# Side-chain changes in a minibinder against a putative hemerythrin-like protein

The target is a putative hemerythrin-like protein from Sulfuritalea hydrogenivorans.

Target sequence: MGPPPNWADNLLIGIHEIDLQHRVLFDVVARLELAISSDDKWSAVHFALVELTNFVNIHFAVEEALLRLHDYPDMEAHVAEHRKFCADLAEIKGHSIREDISVEMTALVKNWLVSHIGGADRAYVQHLRSAAIVYVPVS

Starting binder: QPLFSADALEGMDPSELFKLMQEALPILEALEKAIGEPDADDDDDEDAKERKKPLKKKFRGALRIFAELTEQFAKNLRRELRDYPDYNKPRQ

The predicted pose of the binder on its target:
Amino acid sequence: MGPPPNWADNLLIGIHEIDLQHRVLFDVVARLELAISSDDKWSAVHFALVELTNFVNIHFAVEEALLRLHDYPDMEAHVAEHRKFCADLAEIKGHSIREDISVEMTALVKNWLVSHIGGADRAYVQHLRSAAIVYVPVS
Amino acid sequence: QPLFSADALEGMDPSELFKLMQEALPILEALEKAIGEPDADDDDDEDAKERKKPLKKKFRGALRIFAELTEQFAKNLRRELRDYPDYNKPRQ
């Protein structure tokens, strides 16, 4: 099949700061992909996984603060998806200590991001748009 | 209006920019909590609304700080390691 998905404008959800962070997540995964084929694979992969884990944690915290500010009703389900992804990343990182990370593992991470952005993230943006209409009572 | 000099951020390595993002996160979370709390110690809605207007402005400003840090982090990471996603310059 063709190359794994990269960042594209169809992933934009419409909140500038979140869209920038989503773009960076794909940049960090691309670095992990390049690390897999590098001369210093062990160090490069480990560093890229640490970068990915750290940036994911920052991104989820920013997004969750935004959702709490707006009292997003599906907050628990959204956080559960974040926690599952963090657990899956921790498992990949632990695996990378003993064995090489495969290109298929990076594709799973990209597929996770595309699915989460296109599903759960799009759902909260659609809700925020609807709530803003409801919160304007004179209109 | 960027809160940091572009030259100062451009000169930081990615780990320094990442640390700035980590330091900014508790500020964003504290602002979110302060805005979202009912003003339980002050039931007067007029006082609470006036107090929360500057906080909402600060929260929006903090999000803008994250956008500036995030964009510069991505730029500096790509420059330092000379790797790009497929939509940018190919790897050398």
């Amino acid at each position: 099949m063709g190359p794994p998905p990269n960042w594209a404008d169809n992933l934009l959800i419409g909140i500038h700061e979140i869209d920038l962070q989503h773009r960076v997540l794909f940049d960090v995964v691309a670095r992990l992909e390049l690390a897999i084929s590098s001369d210093d694979k062990w160090s490069a992969v480990h560093f890229a996984l640490v970068e990915l884990t750290n940036f994911v944690n920052i991104h989820f915290a920013v997004e969750e603060a935004l959702l709490r500010l707006h009292d997003y009703p599906d907050m628990e389900a959204h956080v559960a998806e974040h926690r599952k992804f963090c657990a899956d990343l921790a498992e990949i990182k632990g695996h990378s200590i003993r064995e090489d990370i495969s290109v298929e593992m990076t594709a799973l991470v990209k597929n996770w991001l595309v699915s989460h952005i296109g599903g759960a993230d799009r759902a909260y943006v659609q809700h925020l748009r609807s709530a803003a209409i409801v919160y304007v009572p004179v209109s | 209006q960027p809160l940091f000099s572009a030259d100062a951020l451009e000169g930081m390595d990615p780990s320094e920019l990442f640390k700035l993002m980590q330091e900014a996160l508790p500020i964003l979370e504290a602002l979110e909590k302060a805005i979202g709390e009912p003003d339980a110690d002050d039931d007067d809605d007029e006082d609470a609304k006036e107090r929360k207007k500057p906080l909402k402005k600060k929260f929006r400003g903090a999000l803008r700080i994250f956008a500036e840090l995030t964009e510069q982090f991505a730029k500096n990471l790509r420059r330092e390691l000379r790797d790009y996603p497929d939509y940018n310059k190919p790897r050398q």

All structures and binding outcomes here are computed predictions, not laboratory measurements.

## L25F and R64F

This mutant ranks far worse than the starting design. Leu25, in the binder's second helix, rests against the target's Ala61, while Arg64, in its third helix, only grazes the target's Glu17. The mutant cannot be placed reliably on the target. A rigid ring may crowd position 25, and phenylalanine is a poor partner for glutamate, but the two effects cannot be separated.

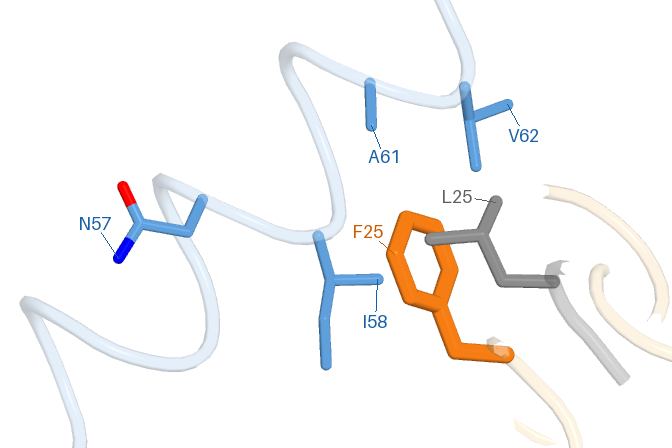
L25F beside the target's Asn57, Ile58, Ala61 and Val62, with the old side chain gray, the new one orange and target residues blue. These views use one predicted model apiece and draw its polar contacts as dashes; the text follows the consensus of the predictions, so the two can differ.

## L25S

Serine at binder position 25 is expected to hurt, and the binding mode again becomes uncertain. A small, polar side chain probably cannot replace leucine's hydrophobic contact with the target's Ala61. The starting design remains the running best.

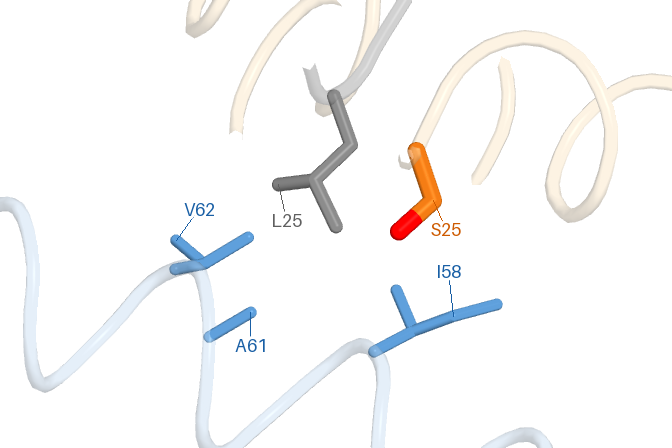
L25S with the target's Ile58, Ala61 and Val62.

## P85N

The predicted effect of P85N is neutral. Pro85 lies in a binder loop with no lasting target contact, and asparagine merely brushes the target's Leu34. So marginal a contact appears to add little, and proline stays.

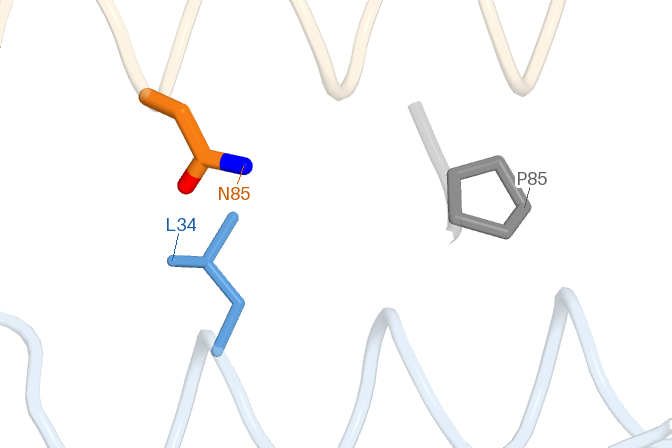
P85N near the target's Leu34, with the old binder laid onto the new pose.

## M21H and L63K

Together these changes rank far worse. The binder's Met21, in the second helix, lies against the target's Phe55 and Ile58, and its Leu63, in the third, meets the target's Glu17. Lysine might in principle pair with that glutamate, but no dependable complex emerges. Replacing two hydrophobic interface residues with polar ones is a plausible cause, although either change could dominate.

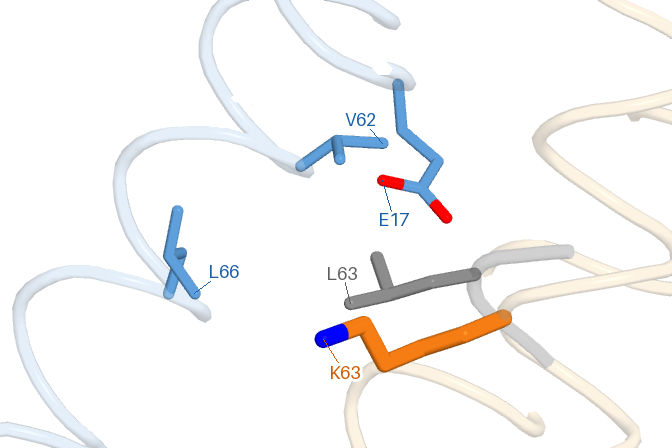
L63K with the target's Glu17, Val62 and Leu66, the mutant laid onto the earlier design's pose.

## E32A

The E32A mutant ranks better and becomes the running best. Glu32, in the binder's second helix, contacts the target's Ala65, Arg68 and Leu69 and forms a salt bridge with Arg68. Alanine keeps the contact with Ala65 and gives up the bridge. Lost contacts do not by themselves explain a gain, but alanine favors helices and may sit more comfortably than a carboxylate beside nonpolar Ala65 and Leu69.

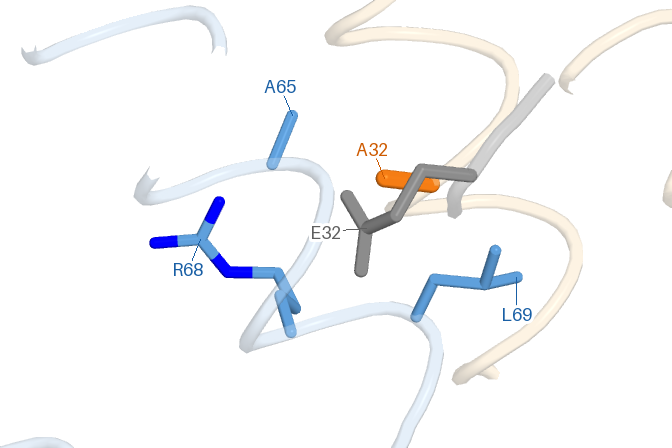
E32A with the target's Ala65, Arg68 and Leu69.

## A67Y and T70A

The predicted effect of this pair is strongly negative. In the binder's third helix, Ala67 sits against the target's Glu17, and Thr70 against its Leu20, Gln21 and Val24. The mutant's position on the target is poorly defined. Tyrosine may be too large for the space alanine occupies, or shortening threonine may leave a gap. Neither change is tested alone.

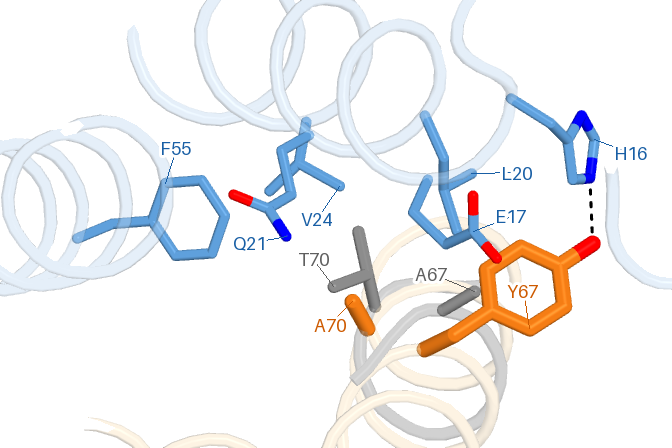
A67Y and T70A with the target's His16, Glu17, Leu20, Gln21, Val24 and Phe55.

## F18Y and A74G

This combination is expected to help, and both changes join E32A in the running best. Phe18, in the binder's second helix, lies against the target's Asn54, Phe55 and Ile58. Tyrosine retains Asn54 and Phe55, reaches Glu51 and hydrogen-bonds to its backbone. Binder position 74, in the third helix, only skims the target's Val24 and Asp27 as either alanine or glycine. Adding a polar anchor while keeping the ring is an attractive explanation, but glycine may also contribute, and neighboring contacts rearrange.

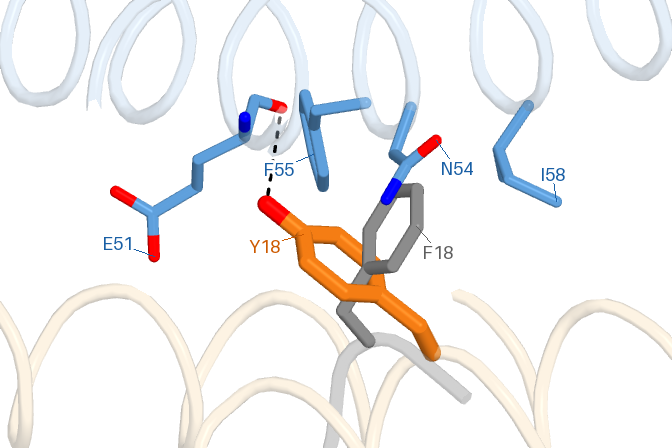
F18Y with the target's Glu51, Asn54, Phe55 and Ile58.

## G36A

G36A leaves the ranking essentially unchanged and is not kept. Gly36, in the binder's second helix, has no persistent partner, whereas alanine touches the target's Arg68. The binder's Phe73 also gains contact with the target's Phe55, yet these additions bring no clear predicted benefit.

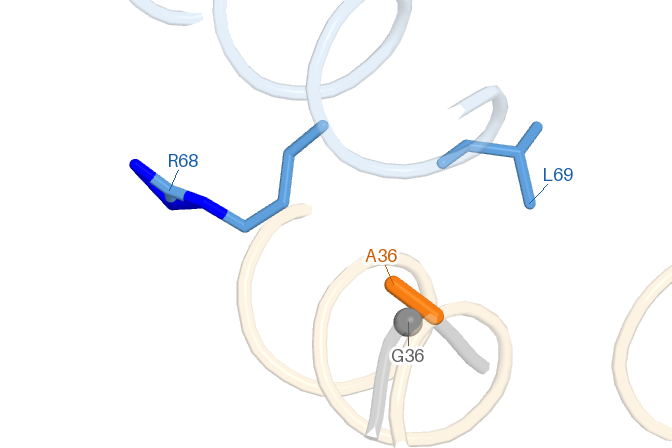
G36A with the target's Arg68 and Leu69.

## M21L and L77H

The mutant ranks far worse than the running best. Leucine at binder position 21 only grazes the target's Phe55 and Ile58, perhaps because it lacks methionine's reach and flexibility. In the third helix, the binder's Leu77 contacts the target's Asp27, Val28 and Arg31, whereas histidine hydrogen-bonds to Glu51 instead. The binder's Ala32 and Leu81 also lose the target's Leu69 and Arg31, respectively. The new hydrogen bond apparently does not offset the lost packing.

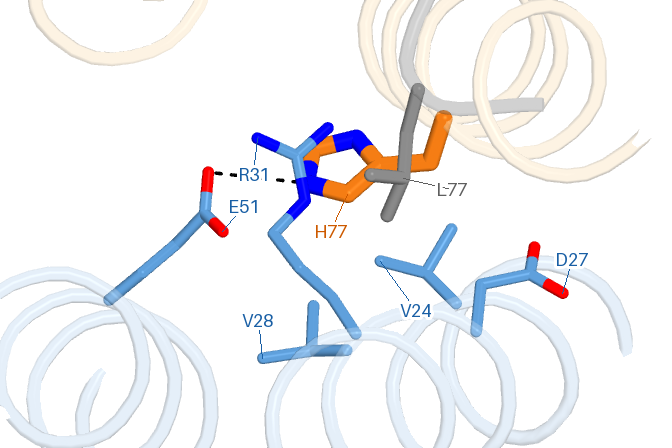
L77H with the target's Val24, Asp27, Val28, Arg31 and Glu51.

## R64V and E80Y

These two changes in the binder's third helix are expected to hurt. Arg64 has no consistent target contact in the running best, and valine only brushes the target's Glu17. Glu80 forms a salt bridge with the target's Arg31, which tyrosine scarcely reaches. Losing the bridge with little in return may matter, as may valine's weak preference for helices. Elsewhere, the binder's Met21 loses contact with the target's Ile58.

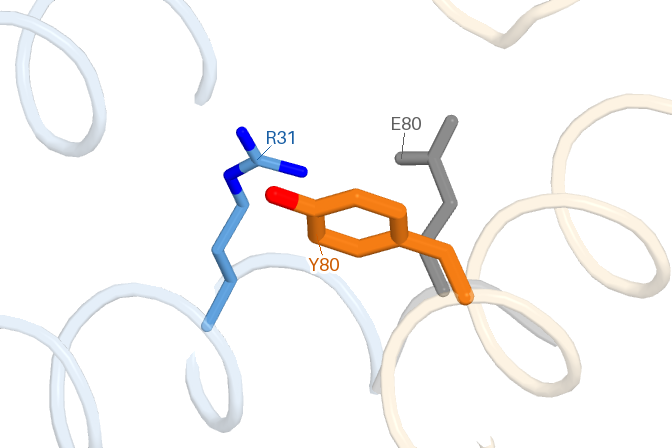
E80Y with the target's Arg31.

## Q22R and L63F

This mutant ranks level with the running best, and neither change is retained. In the binder's second helix, Arg22 lies against the target's Ile58, which glutamine only grazes. Phe63 keeps leucine's contact with the target's Glu17 and extends to Ile15, Ile18, Val62 and Leu66. The broader hydrophobic contact looks favorable, so the structure does not explain the flat result.

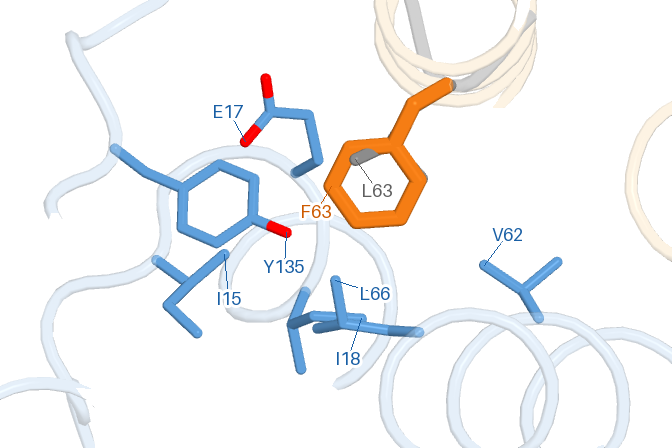
L63F, in the mutant with Q22R, among the target's Ile15, Glu17, Ile18, Val62, Leu66 and Tyr135.

## M21L and N88Q

The predicted effect here is negative. Leucine at binder position 21 again makes only glancing contact with the target's Phe55 and Ile58. In a binder loop, Gln88 reaches the target's Leu34, where asparagine has no stable partner. Both mutants containing M21L loosen the same contacts and rank lower, which suggests that methionine fits better, though each carries a second change.

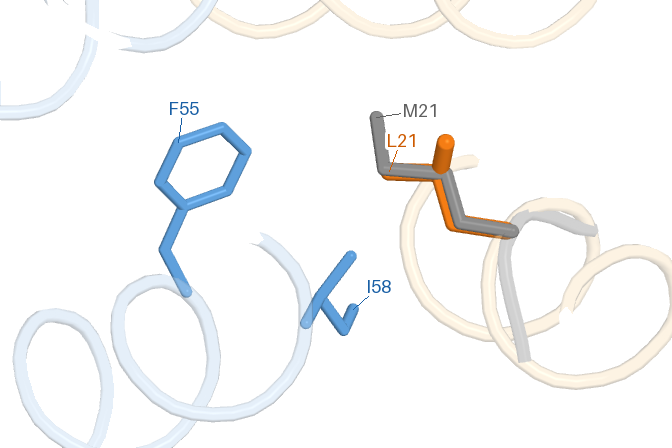
M21L with the target's Phe55 and Ile58.

## L63F

On its own, L63F is expected to make little difference, so leucine stays. The ring again spreads from the target's Glu17 to Ile15, Ile18, Val62 and Leu66, and also meets Tyr135, while the binder's Arg60 loses that tyrosine. The site seems to accommodate a larger hydrophobic residue without rewarding it. The comparison also suggests that Q22R has little effect in the earlier pair.

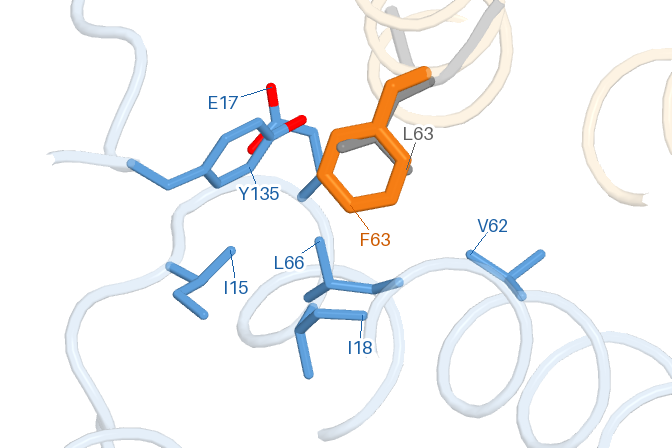
L63F alone with the target's Ile15, Glu17, Ile18, Val62, Leu66 and Tyr135.

## R78K and E80M

This pair, in the binder's third helix, ranks better and is carried forward. Arg78 forms a salt bridge with the target's Asp27 but lies close to the like-charged Arg23. Lysine keeps the bridge and contacts Arg31 in place of Arg23. Met80 gives up glutamate's bridge to the target's Arg31 and settles against Ala44, Phe47 and Ala48.

The binder shifts, bringing its Pro14, Leu25 and Phe73 against the target's Glu51, Ile58 and Phe55, respectively, while loosening contacts with the target's Glu17, Leu20 and Val24. Reduced repulsion and new hydrophobic packing could both contribute. Unlike the earlier Tyr80, methionine finds a nonpolar surface in exchange for the lost bridge.

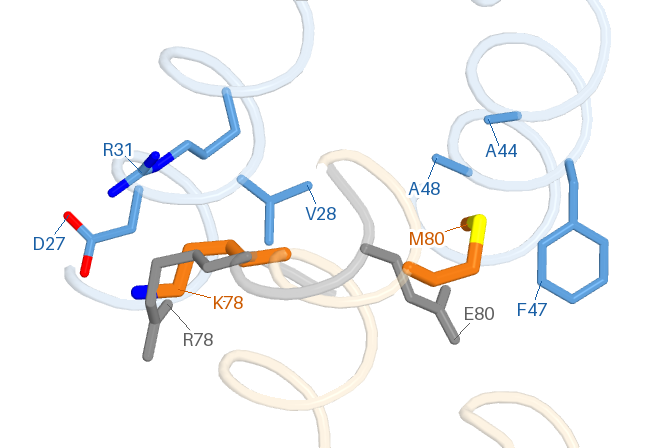
R78K and E80M with the target's Asp27, Val28, Arg31, Ala44, Phe47 and Ala48, the old binder laid onto the new pose.

## D39R and L77H

The mutant ranks worse than the new running best. Binder position 39, in a loop, makes no sustained target contact with either side chain. The binder's Leu77 now lies against the target's Val28, Ala48 and Glu51, whereas histidine contacts Arg31 and again hydrogen-bonds to Glu51. The binder moves, and its Lys78 loses packing against the target's Asp27. Both histidine mutants lose contact with the target's Val28, hinting at a preference for a nonpolar residue, although the charge reversal at 39 may also matter.

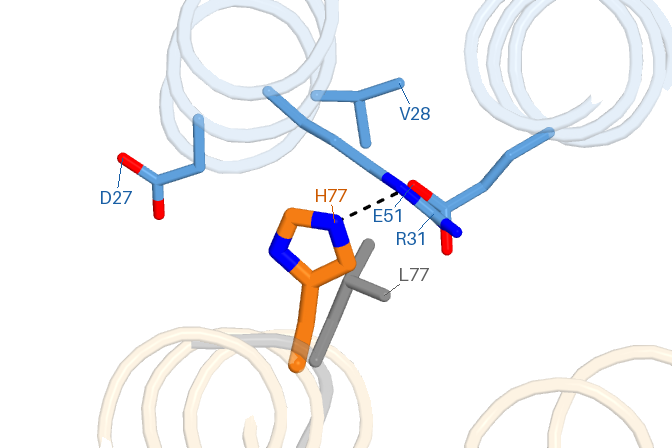
L77H with the target's Asp27, Val28, Arg31 and Glu51, the old binder laid onto the new pose.

## D39R and L81M

These changes are expected to hurt. The binder's Arg39 again stays clear of the target. Leu81, in the binder's third helix, nestles among the target's Arg31, Leu32, Ala44, Val45 and Ala48, with a backbone hydrogen bond to Lys41. Methionine instead meets Ala30, Arg31 and Leu34 as the binder shifts. Leucine's branched shape may suit the original site better, but D39R is never tested alone and could contribute to both declines.

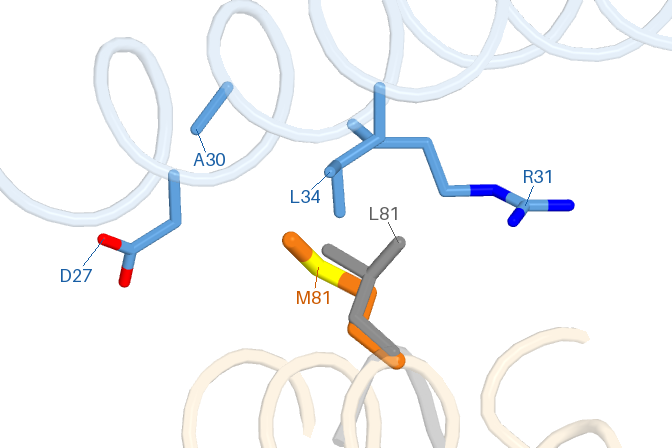
L81M with the target's Asp27, Ala30, Arg31 and Leu34, the old binder laid onto the new pose.

## The final design

The best design overall carries F18Y, E32A, A74G, R78K and E80M. It ranks far better than the start, and its interface is predicted with confidence.

Final binder: QPLFSADALEGMDPSELYKLMQEALPILEALAKAIGEPDADDDDDEDAKERKKPLKKKFRGALRIFAELTEQFGKNLKRMLRDYPDYNKPRQ

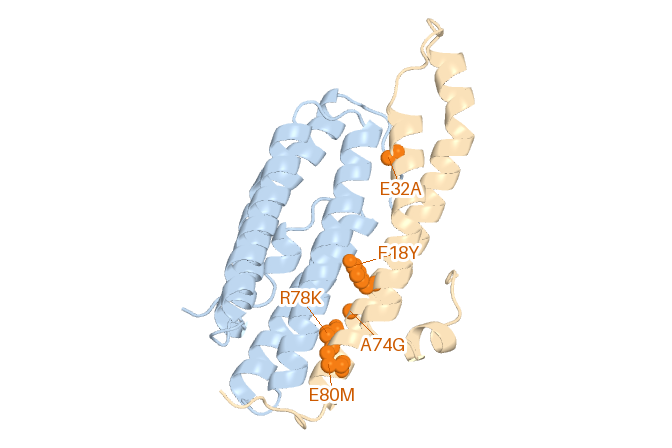
The final complex, with the target pale blue, the binder pale orange and side chains that differ from the start as orange spheres.

## What the target wants from a binder

The predictions favor two helices presenting mostly nonpolar side chains. On the binder's second helix, Tyr18, Met21, Leu25, Leu28, Ala32 and Ile35 follow the target from Asn54 to Leu69. The preferred residues are flexible methionine at 21, medium-sized leucine at 25 and small alanine at 32. Tyrosine is retained at 18, though its hydrogen bond to the target's Glu51 is not evident in the final complex.

On the binder's third helix, Phe59, Phe66 and Phe73 supply aromatic contacts, untested by substitution, and Thr70 meets the target's Leu20, Gln21, Val24 and Phe55. Position 63 accepts leucine or phenylalanine. The binder's Leu77, Met80 and Leu81 cover the largely hydrophobic surface formed by the target's Val28, Leu32, Ala44, Val45, Phe47 and Ala48, while Lys78 offers a positive charge to the target's Asp27. The binder's loop residue Asp86 adds hydrogen bonds to the target's Trp42 backbone and Ser43.

The clearest change to avoid is serine at binder position 25. With less certainty, because the evidence comes from paired changes, the predictions also disfavor polar residues at 21, 63 and 77, rings at 25 and 67, and trimming Thr70. Even the conservative swaps M21L and L81M appear in lower-ranked mutants, and an extra contact or hydrogen bond does not guarantee better predicted binding.